# Fitting an antibody to the IPT/TIG domain of Suppressor of Hairless

How does an antibody cover a greasy surface bordered by charges? This site on the IPT/TIG domain of Drosophila Suppressor of Hairless has strands bearing tryptophan, valine and isoleucine, beside loops bearing aspartate, glutamate and asparagine. Burying the first group is generally rewarding, while the second needs polar partners to replace any water it loses.

Target sequence: PIVNSLNLNGGGDVAMLELSGDNFTPHLQVWFGDVEAETMYRCTETLLCVVPEISQFRGEWLWVRQPTQVPISLVRNDGIIYATGLTFTYT

Starting antibody Fv: VH: EVQLVQSGAEVKKPGSSVKVSCKASGGTFRSLDISWVRQAPGQGLEWMGVIIPRFGKTNYAQKFQGRVTITADESTSTAYMELSSLRSEDTAVYYCARYESGEEDGKLDFYWGQGTLVTVSS VL: NFMLTQPHSVSESPGKTVTISCTRSSGSIIDSYVQWYQQRPGSAPTTVIYDGSKRPSGVPDRFSGSIDSSSNSASLTISGLKTEDEADYYCQSFDDSTKSFVFGGGTKLTVL

Modelled complex:
């Protein structure tokens, strides 16, 4: 799988992140740093996920740096981790 | 490039425990996912378990559940596998292995340690 | 739970092509990701194929992998055989029901 871009859709009470790319499967979960996000598979080019609340972060991803940036990873059901090369910034 | 270097060979008595280390160096340090695999003399490969240290997750093969503990120390980039209640049939070469996605085009890179011989004898 | 069945041994001459099979006993092989490992005598394994057909960096393109859903099997094909290819080869896939990896029994390749 390849992620080309992230699109934040923040309407309503829950921020949603759209991942656009290729070769997505239903077996992928989006991780913000060390926090697993609720992930919804749409098609081979699109994943949606719920942006985790910043309070869910633990360990080395906590608050040491401002603004807070976390890497976006895709984690496969067998444990393979895909580094997307993209980050999400909490403002 | 990531390299995995394991601790040296050990000779153990039945009933004791062994702890094998696997130190990762080089490469991108965004994830240190370590799988442990063993190979008895003249036999095939047997998966024991995995740890994803960044996420604090472990998973063990059912055969070893209760006897194996896999841990990691991110500050030293070292994973450990401890096998307790050793029996003669635990004599094997123990390998650590790691994979991670490269930054380009989603290709996976795979790394294997050199192996650690553990001999269990009276 | 499932098993992965490989032939015990295969042989072929230098320069020729060999195919090693890996058959999954239950559940669909295309719903799991198949890896192939090469282990030369006295050495640690190395990965030659992942996800059924992909090569890690540094693996020659004469190594190829495929998946056949109709026979529920994976295959490793090595063309242009070299004496250095003489090794044991293992397939591996993931059992999602137990969250465990399963290895095939291994195939000894002899290059005569």
């Amino acid at each position: 799988p390849i992620v080309n871009s992230l699109n934040l859709n923040g309407g309503g009470d829950v921020a949603m992140l759209e991942l656009s790319g290729d070769n997505f499967t239903p077996h992928l979960q989006v991780w913000f740093g060390d926090v697993e996000a609720e992930t919804m598979y749409r098609c081979t080019e699109t994943l949606l996920c719920v942006v985790p609340e910043i309070s869910q972060f633990r360990g080395e991803w906590l608050w040491v740096r401002q603004p807070t940036q976390v890497p976006i990873s895709l984690v496969r059901n067998d444990g393979i981790i895909y580094a997307t090369g993209l980050t999400f910034t909490y403002t | 490039e990531v390299q995995l270097v394991q601790s040296g060979a050990e000779v153990k008595k039945p009933g004791s425990s062994v702890k094998v280390s696997c130190k990762a160096s080089g490469g991108t340090f965004r994830s240190l996912d370590i799988s442990w695999v063993r190979q008895a003399p003249g036999q095939g490969l047997e998966w024991m378990g995995v740890i994803i240290p960044r996420f604090g997750k472990t998973n063990y093969a059912q055969k070893f559940q209760g006897r194996v503990t896999i841990t990691a120390d991110e500050s030293t980039s070292t994973a450990y596998m401890e096998l307790s209640s050793l029996r003669s049939e635990d004599t094997a070469v123990y390998y650590c292995a790691r994979y991670e996605s490269g930054e380009e085009d989603g290709k996976l890179d795979f790394y294997w340690g050199q192996g650690t011989l553990v001999t269990v004898s009276s | 739970n499932f098993m992965l069945t490989q032939p015990h041994s295969v042989s072929e001459s230098p320069g020729k092509t060999v195919t090693i099979s890996c058959t999954r006993s239950s559940g669909s092989i295309i719903d799991s990701y198949v890896q192939w490992y090469q282990q030369r005598p006295g050495s640690a394994p190395t990965t030659v194929i992942y996800d059924g057909s992909k090569r890690p960096s540094g693996v020659p393109d004469r190594f190829s992998g495929s998946i056949d859903s109709s026979s529920n099997s994976a295959s490793l094909t090595i063309s242009g055989l070299k004496t250095e290819d003489e090794a044991d080869y293992y397939c591996q896939s993931f059992d999602d029901s137990t969250k465990s990896f399963v290895f095939g029994g291994g195939t000894k390749l002899t290059v005569l």

Every structure and outcome here is a computer prediction, unconfirmed by experiment. Numbering runs sequentially along each chain, with antibody residues marked VH or VL. Each trial modifies the parent sequence, meaning the best design so far.

## The heavy chain around target Ile81

The first trial changes VH Arg30 to Phe, Ser31 to Met and Arg54 to Val. The original residues make only glancing contacts: VH Arg30 with target Trp61, VH Ser31 with target Ile81, and VH Arg54 with target Asp34, Glu60, Trp61 and Ser73. The prediction is essentially unchanged, so the parent sequence stays. None of the new side chains settles firmly against the target, which may explain why the added hydrophobicity brings nothing.

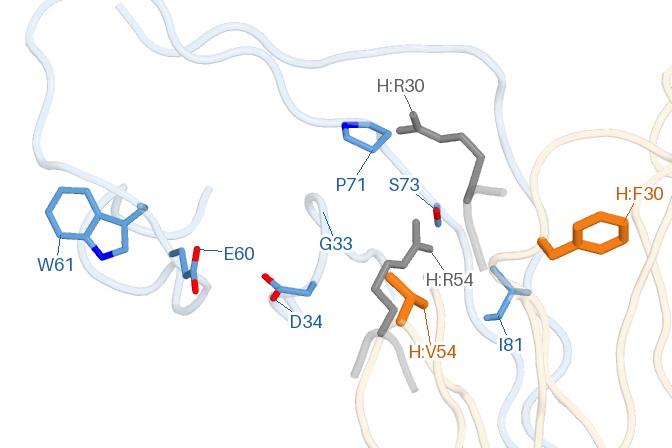
VH Arg54 to Val and Arg30 to Phe, with old side chains gray, new ones orange, and target residues including Asp34, Glu60 and Trp61 blue. The close-ups each come from a single predicted structure, whose polar contacts are dashed; some don't hold up in repeat predictions, and the text doesn't count them.

VH Asp33, which rests against target Ile81, next changes to Asn. This is computed to be favorable and is carried forward. The asparagine only brushes target Gly79 and Ile81, so the likely benefit is removing a negative charge beside a hydrophobic patch.

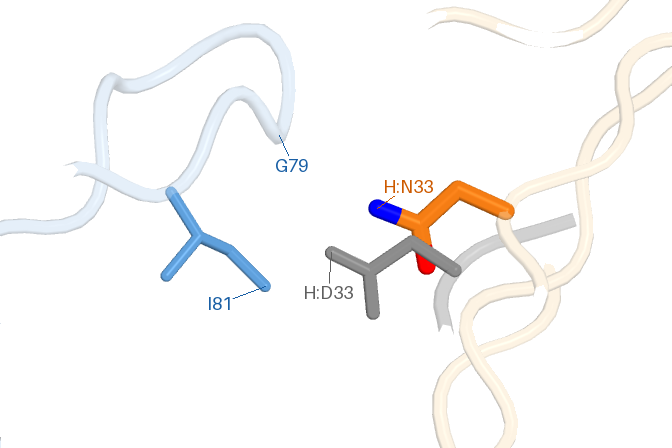
VH Asp33 to Asn, with target Gly79 and Ile81.

## Target Asp78 and the neighboring strands

VL Phe101 lies against target Asp78. Changing it to Trp comes out slightly ahead in the prediction, and the tryptophan joins the parent sequence. It meets the same aspartate, perhaps covering it more fully with its larger ring system.

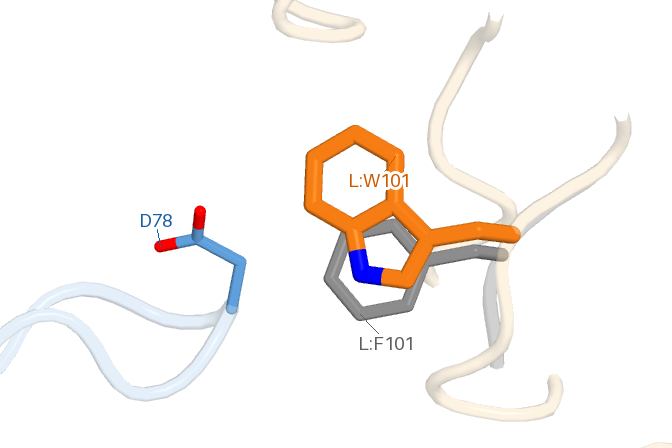
VL Phe101 to Trp, with target Asp78.

The next trial combines VH Phe55 to Met and Glu103 to Met with VL Asp51 to Gln and Phe94 to Ser. VH Phe55 covers target Trp31, Val75 and Ile81, while VH Glu103 has no steady partner. VL Asp51 forms a salt bridge with target Arg76, and VL Phe94 contacts target Asn77 and Asp78. The set is computed to be strongly unfavorable and is dropped. The antibody can no longer be placed reliably. Losing two rings and a salt bridge together is a plausible cause, but no single change can be blamed.

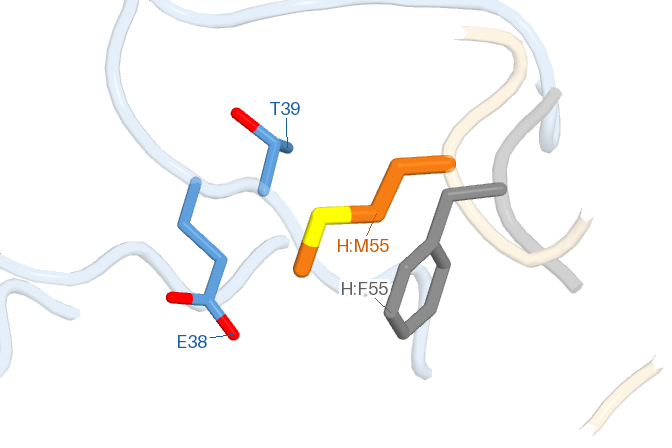
VH Phe55 to Met, with the old binder laid onto the new pose and target Glu38 and Thr39 drawn.

VH Phe55 to Ile, made alone, again replaces the ring over target Trp31, Val75 and Ile81. It comes out level in the prediction and is not kept. Of those partners, isoleucine retains only Trp31, but VH Arg54 now leans on target Trp31 and Asp34, possibly compensating.

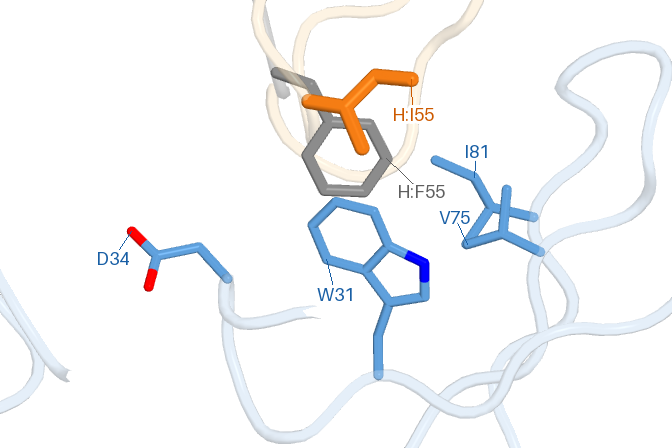
VH Phe55 to Ile, with target Trp31, Asp34, Val75 and Ile81.

Next come VH Ser31 to Tyr, Leu32 to Val and Ser101 to Tyr, with VL Phe94 to Tyr. Both serines graze target Ile81, the leucine has no stable contact, and the phenylalanine meets target Asn77 and Asp78. The combination is expected to help and becomes the parent sequence. VH Tyr31 covers target Ile81 and Ala83, VH Tyr101 reaches target Tyr82, and VH Val32 remains unengaged. VL Tyr94 keeps the ring contacts and adds a hydrogen bond to the target Asn77 backbone. Broader coverage and that bond probably contribute, though their shares are unknown.

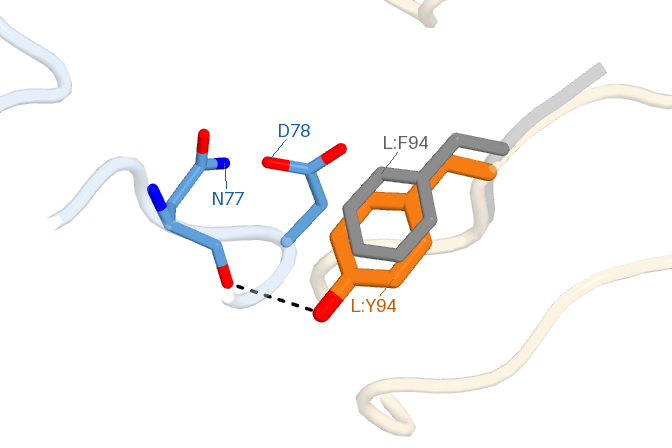
VL Phe94 to Tyr, with target Asn77 and Asp78.

## The heavy chain over target Gly79, Ile80 and Ile81

VH Ile52, seated on target Gly79 and Ile81, changes to Leu. The computed effect is neutral, and the parent sequence stands. Leucine touches the same residues, suggesting that either branching pattern fits.

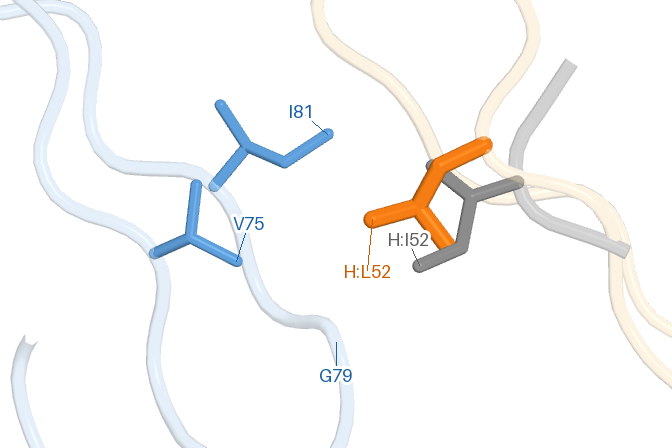
VH Ile52 to Leu, with target Val75, Gly79 and Ile81.

Another trial changes VH Tyr31 to Trp, Arg54 to Tyr, Phe55 to Trp and Glu103 to Leu. On the target, the tyrosine covers Ile81 and Ala83, the arginine pairs with Asp34, the phenylalanine spans Trp31, Asp34, Val75 and Ile81, and the glutamate skims Ala83. The prediction hardly moves, and none is retained. VH Trp31 shifts to target Pro71, VH Tyr54 hydrogen bonds to the backbone of target Gly33 and Asp34, VH Trp55 keeps the same partners, and VH Leu103 finds target Thr84. Contacts lost at target Gly79 and Ile80 may cancel the gains.

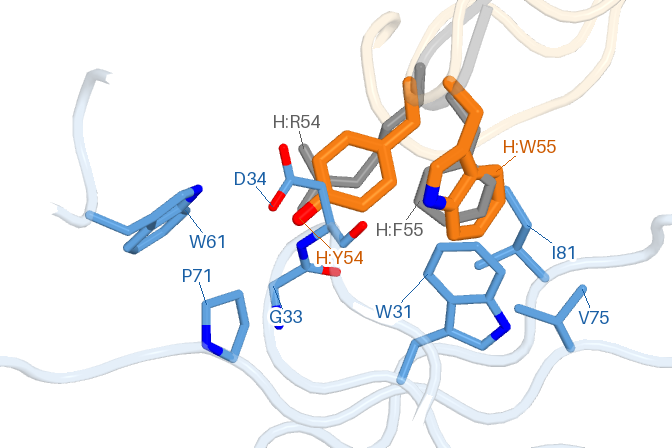
VH Phe55 to Trp and Arg54 to Tyr, with target residues including Trp31, Gly33 and Asp34.

VH Leu108 to Asn replaces a hydrophobic neighbor of target Ile80 with an amide. It is computed to make little difference, so leucine stays. The asparagine only grazes Ile80, but VH Tyr101 now contacts that target residue and may cover for it.

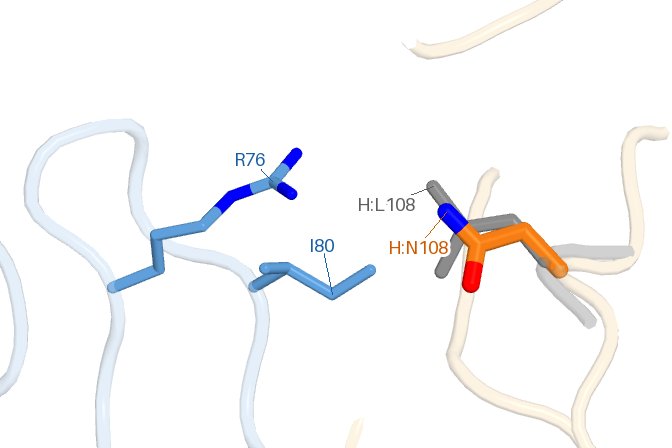
VH Leu108 to Asn, with target Arg76 and Ile80.

VH Tyr99 also rests on target Ile80. Changing it to Trp is expected to hurt slightly, and the change is discarded. Tryptophan keeps the contact, while VH Asn33 loses its hold on target Gly79. The extra bulk may disturb its neighbors.

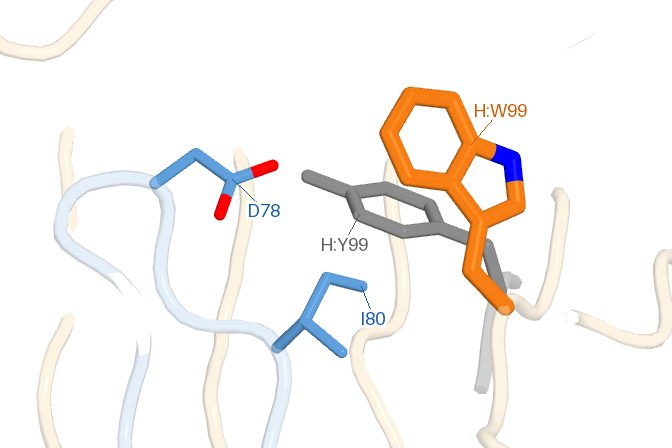
VH Tyr99 to Trp, with target Asp78 and Ile80.

## The light chain at target Asn77 and Asp78

VL Trp101, against target Asp78, now changes back to Phe. This comes out behind in the prediction, so tryptophan remains. Phenylalanine still meets the aspartate, while VH Phe55 loses target Val75. The result agrees with the earlier swap and suggests that the larger ring helps seat the antibody.

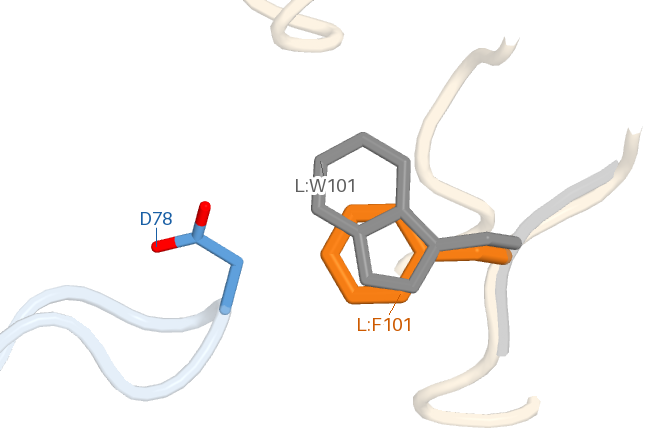
VL Trp101 to Phe, with target Asp78.

VL Tyr94 to Arg replaces the side chain that lies on target Asn77 and Asp78 and bonds to the Asn77 backbone. It is computed to be unfavorable and is dropped. Arginine preserves the hydrogen bond and the Asp78 contact but no longer lies against Asn77, and VH Tyr31 loses its partners too. The hydrogen bond alone seems unable to substitute for the ring.

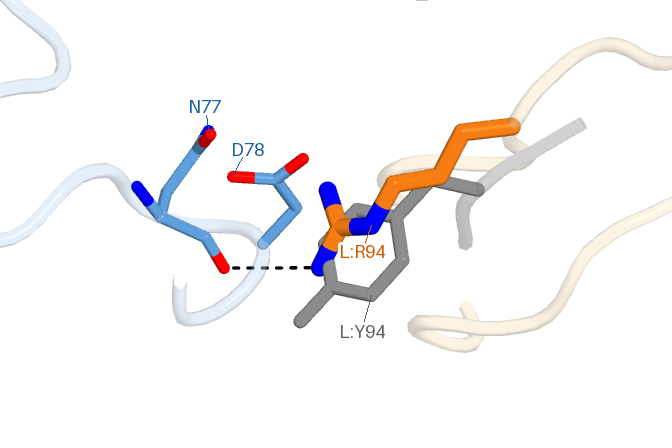
VL Tyr94 to Arg, with target Asn77 and Asp78.

## The hydrophobic center and its acidic rim

The next trial combines VH Ile52 to Leu, Tyr99 to Ser and Leu108 to Ile. The isoleucine contacts target Gly79 and Ile81, and the other two contact target Ile80. Together they come out slightly ahead in the prediction and enter the parent sequence. VH Leu52 and Ile108 preserve the contacts, VH Ser99 only skims target Ile80, and VH Arg54 gains a salt bridge to target Glu60. That bridge also appears in neutral trials, so the contacts do not clearly explain the gain.

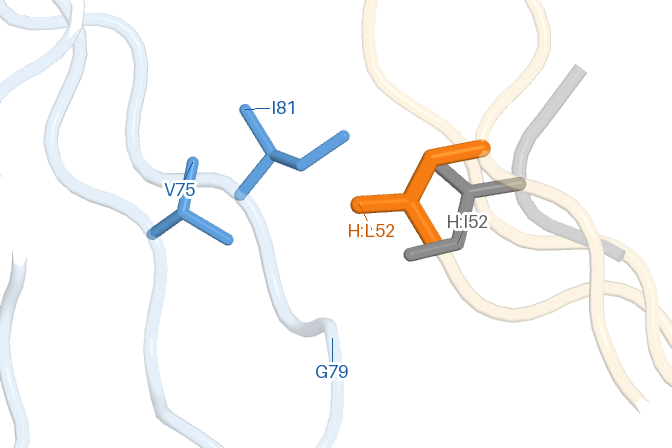
VH Ile52 to Leu, with target Val75, Gly79 and Ile81.

VH Tyr31 to Asn, Val32 to Ile and Arg54 to Leu then accompany VL Trp101 to Phe. On the target, the tyrosine covers Ile81 and Ala83, the valine brushes Ile81, the arginine pairs with Glu60, and the tryptophan meets Asp78. The computed result is about even, leaving the parent sequence in place. VH Asn31 keeps target Ile81, and VH Leu54 only grazes target Asp34. New contacts from VL Asp31 and Tyr33 to target His27 may offset the loss of the tryptophan.

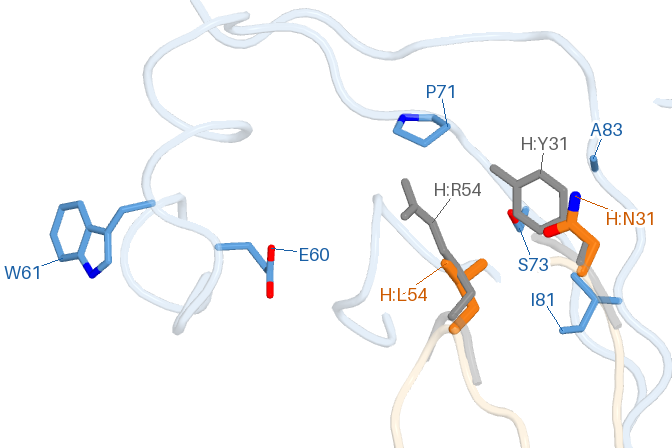
VH Tyr31 to Asn and Arg54 to Leu, with target residues including Glu60, Ile81 and Ala83.

Another set changes VH Leu52 to Thr, VH Phe55 to His and VL Tyr94 to His. The leucine covers target Gly79 and Ile81, the phenylalanine covers target Trp31, Val75 and Ile81, and the tyrosine holds target Asn77 and Asp78. This is expected to hurt greatly and is set aside. VH Thr52 keeps only target Ile81, VH His55 trades target Val75 for Asp34, and VL His94 lacks the backbone hydrogen bond. Polar groups over the hydrophobic patch and the missing bond could both be costly.

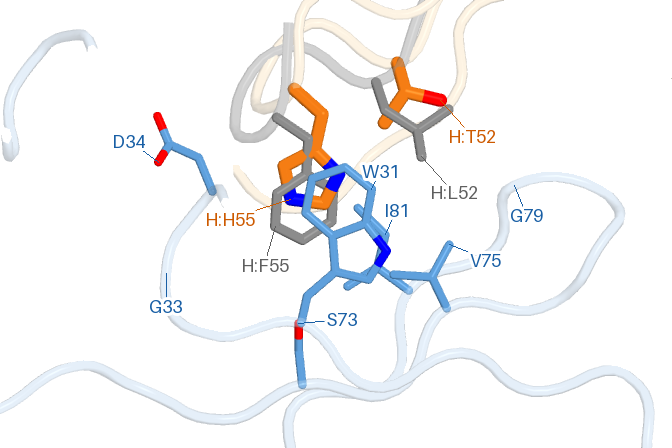
VH Phe55 to His and Leu52 to Thr, with target residues including Trp31, Val75, Gly79 and Ile81.

VH Tyr31 to Leu and Leu52 to Phe are then tried with VL Trp101 to Phe. The original VH residues share target Ile81 and reach target Ala83 and Gly79 respectively, while the tryptophan meets target Asp78. The variant comes out behind in the prediction and is not adopted. VH Leu31 scarcely reaches target Ile81, and VH Phe52 retains only target Gly79. Thinner coverage may matter, although the VL change is unfavorable by itself.

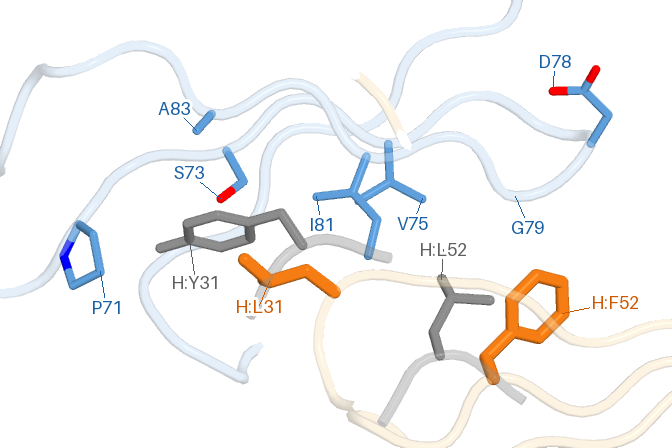
VH Leu52 to Phe and Tyr31 to Leu, with target residues including Gly79, Ile81 and Ala83.

A further trial changes VH Leu52 to Ile, Arg54 to Leu and Ile108 to Leu, plus VL Trp101 to Phe. Their target partners are, in order, Gly79 with Ile81, Glu60, Ile80 and Asp78. The set is computed to be unfavorable, and the parent sequence stays. The conservative replacements keep their partners, but VH Leu54 cannot form the salt bridge, which passes to VH Arg30. The missing tryptophan is again a suspect, though it is not isolated here.

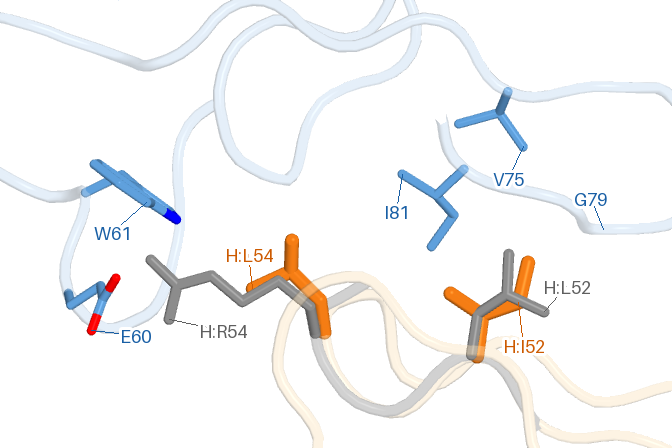
VH Leu52 to Ile and Arg54 to Leu, with target residues including Glu60, Gly79 and Ile81.

## The interface as a whole

The best design overall carries VH Tyr31, Val32, Asn33, Leu52, Ser99, Tyr101 and Ile108, with VL Tyr94 and Trp101. It comes out far ahead of the start in the prediction, with moderate confidence in the modelled interface.

Final sequence: VH: EVQLVQSGAEVKKPGSSVKVSCKASGGTFRYVNISWVRQAPGQGLEWMGVILPRFGKTNYAQKFQGRVTITADESTSTAYMELSSLRSEDTAVYYCARSEYGEEDGKIDFYWGQGTLVTVSS VL: NFMLTQPHSVSESPGKTVTISCTRSSGSIIDSYVQWYQQRPGSAPTTVIYDGSKRPSGVPDRFSGSIDSSSNSASLTISGLKTEDEADYYCQSYDDSTKSWVFGGGTKLTVL

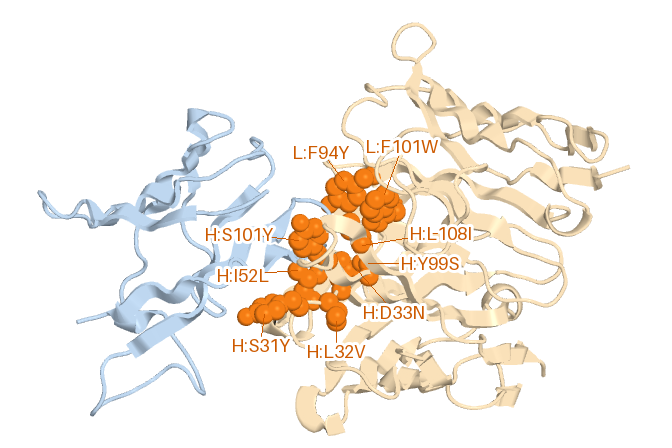
The final complex, with the target pale blue, the binder pale orange and side chains that differ from the start as orange spheres.

Over the target's strands, the predictions favor hydrophobic coverage: Leu or Ile at VH 52 against target Gly79 and Ile81, and Phe or Ile at VH 55 against target Trp31. Tyrosines at VH 31 and 101 extend that coverage to target Ala83 and Tyr82, although their support comes from a combined trial. VH 33 does better as neutral Asn, which hydrogen bonds to the target Gly79 backbone in the final model. VH 108 is tolerant, and VH 99 need not be aromatic.

At target Asn77 and Asp78, the predictions favor Trp at VL 101 and Tyr at VL 94, the latter supplying both a ring and a hydrogen bond. VL Tyr33 and Asp96 also bond to target Asn77, and VL Asp51 pairs with target Arg76, though none of these three is tested alone.

The predictions argue against an acid at VH 33, Arg at VL 94, Phe at VL 101 and, mildly, Trp at VH 99. The largest computed losses come when several contact residues are made smaller or more polar across both chains at once.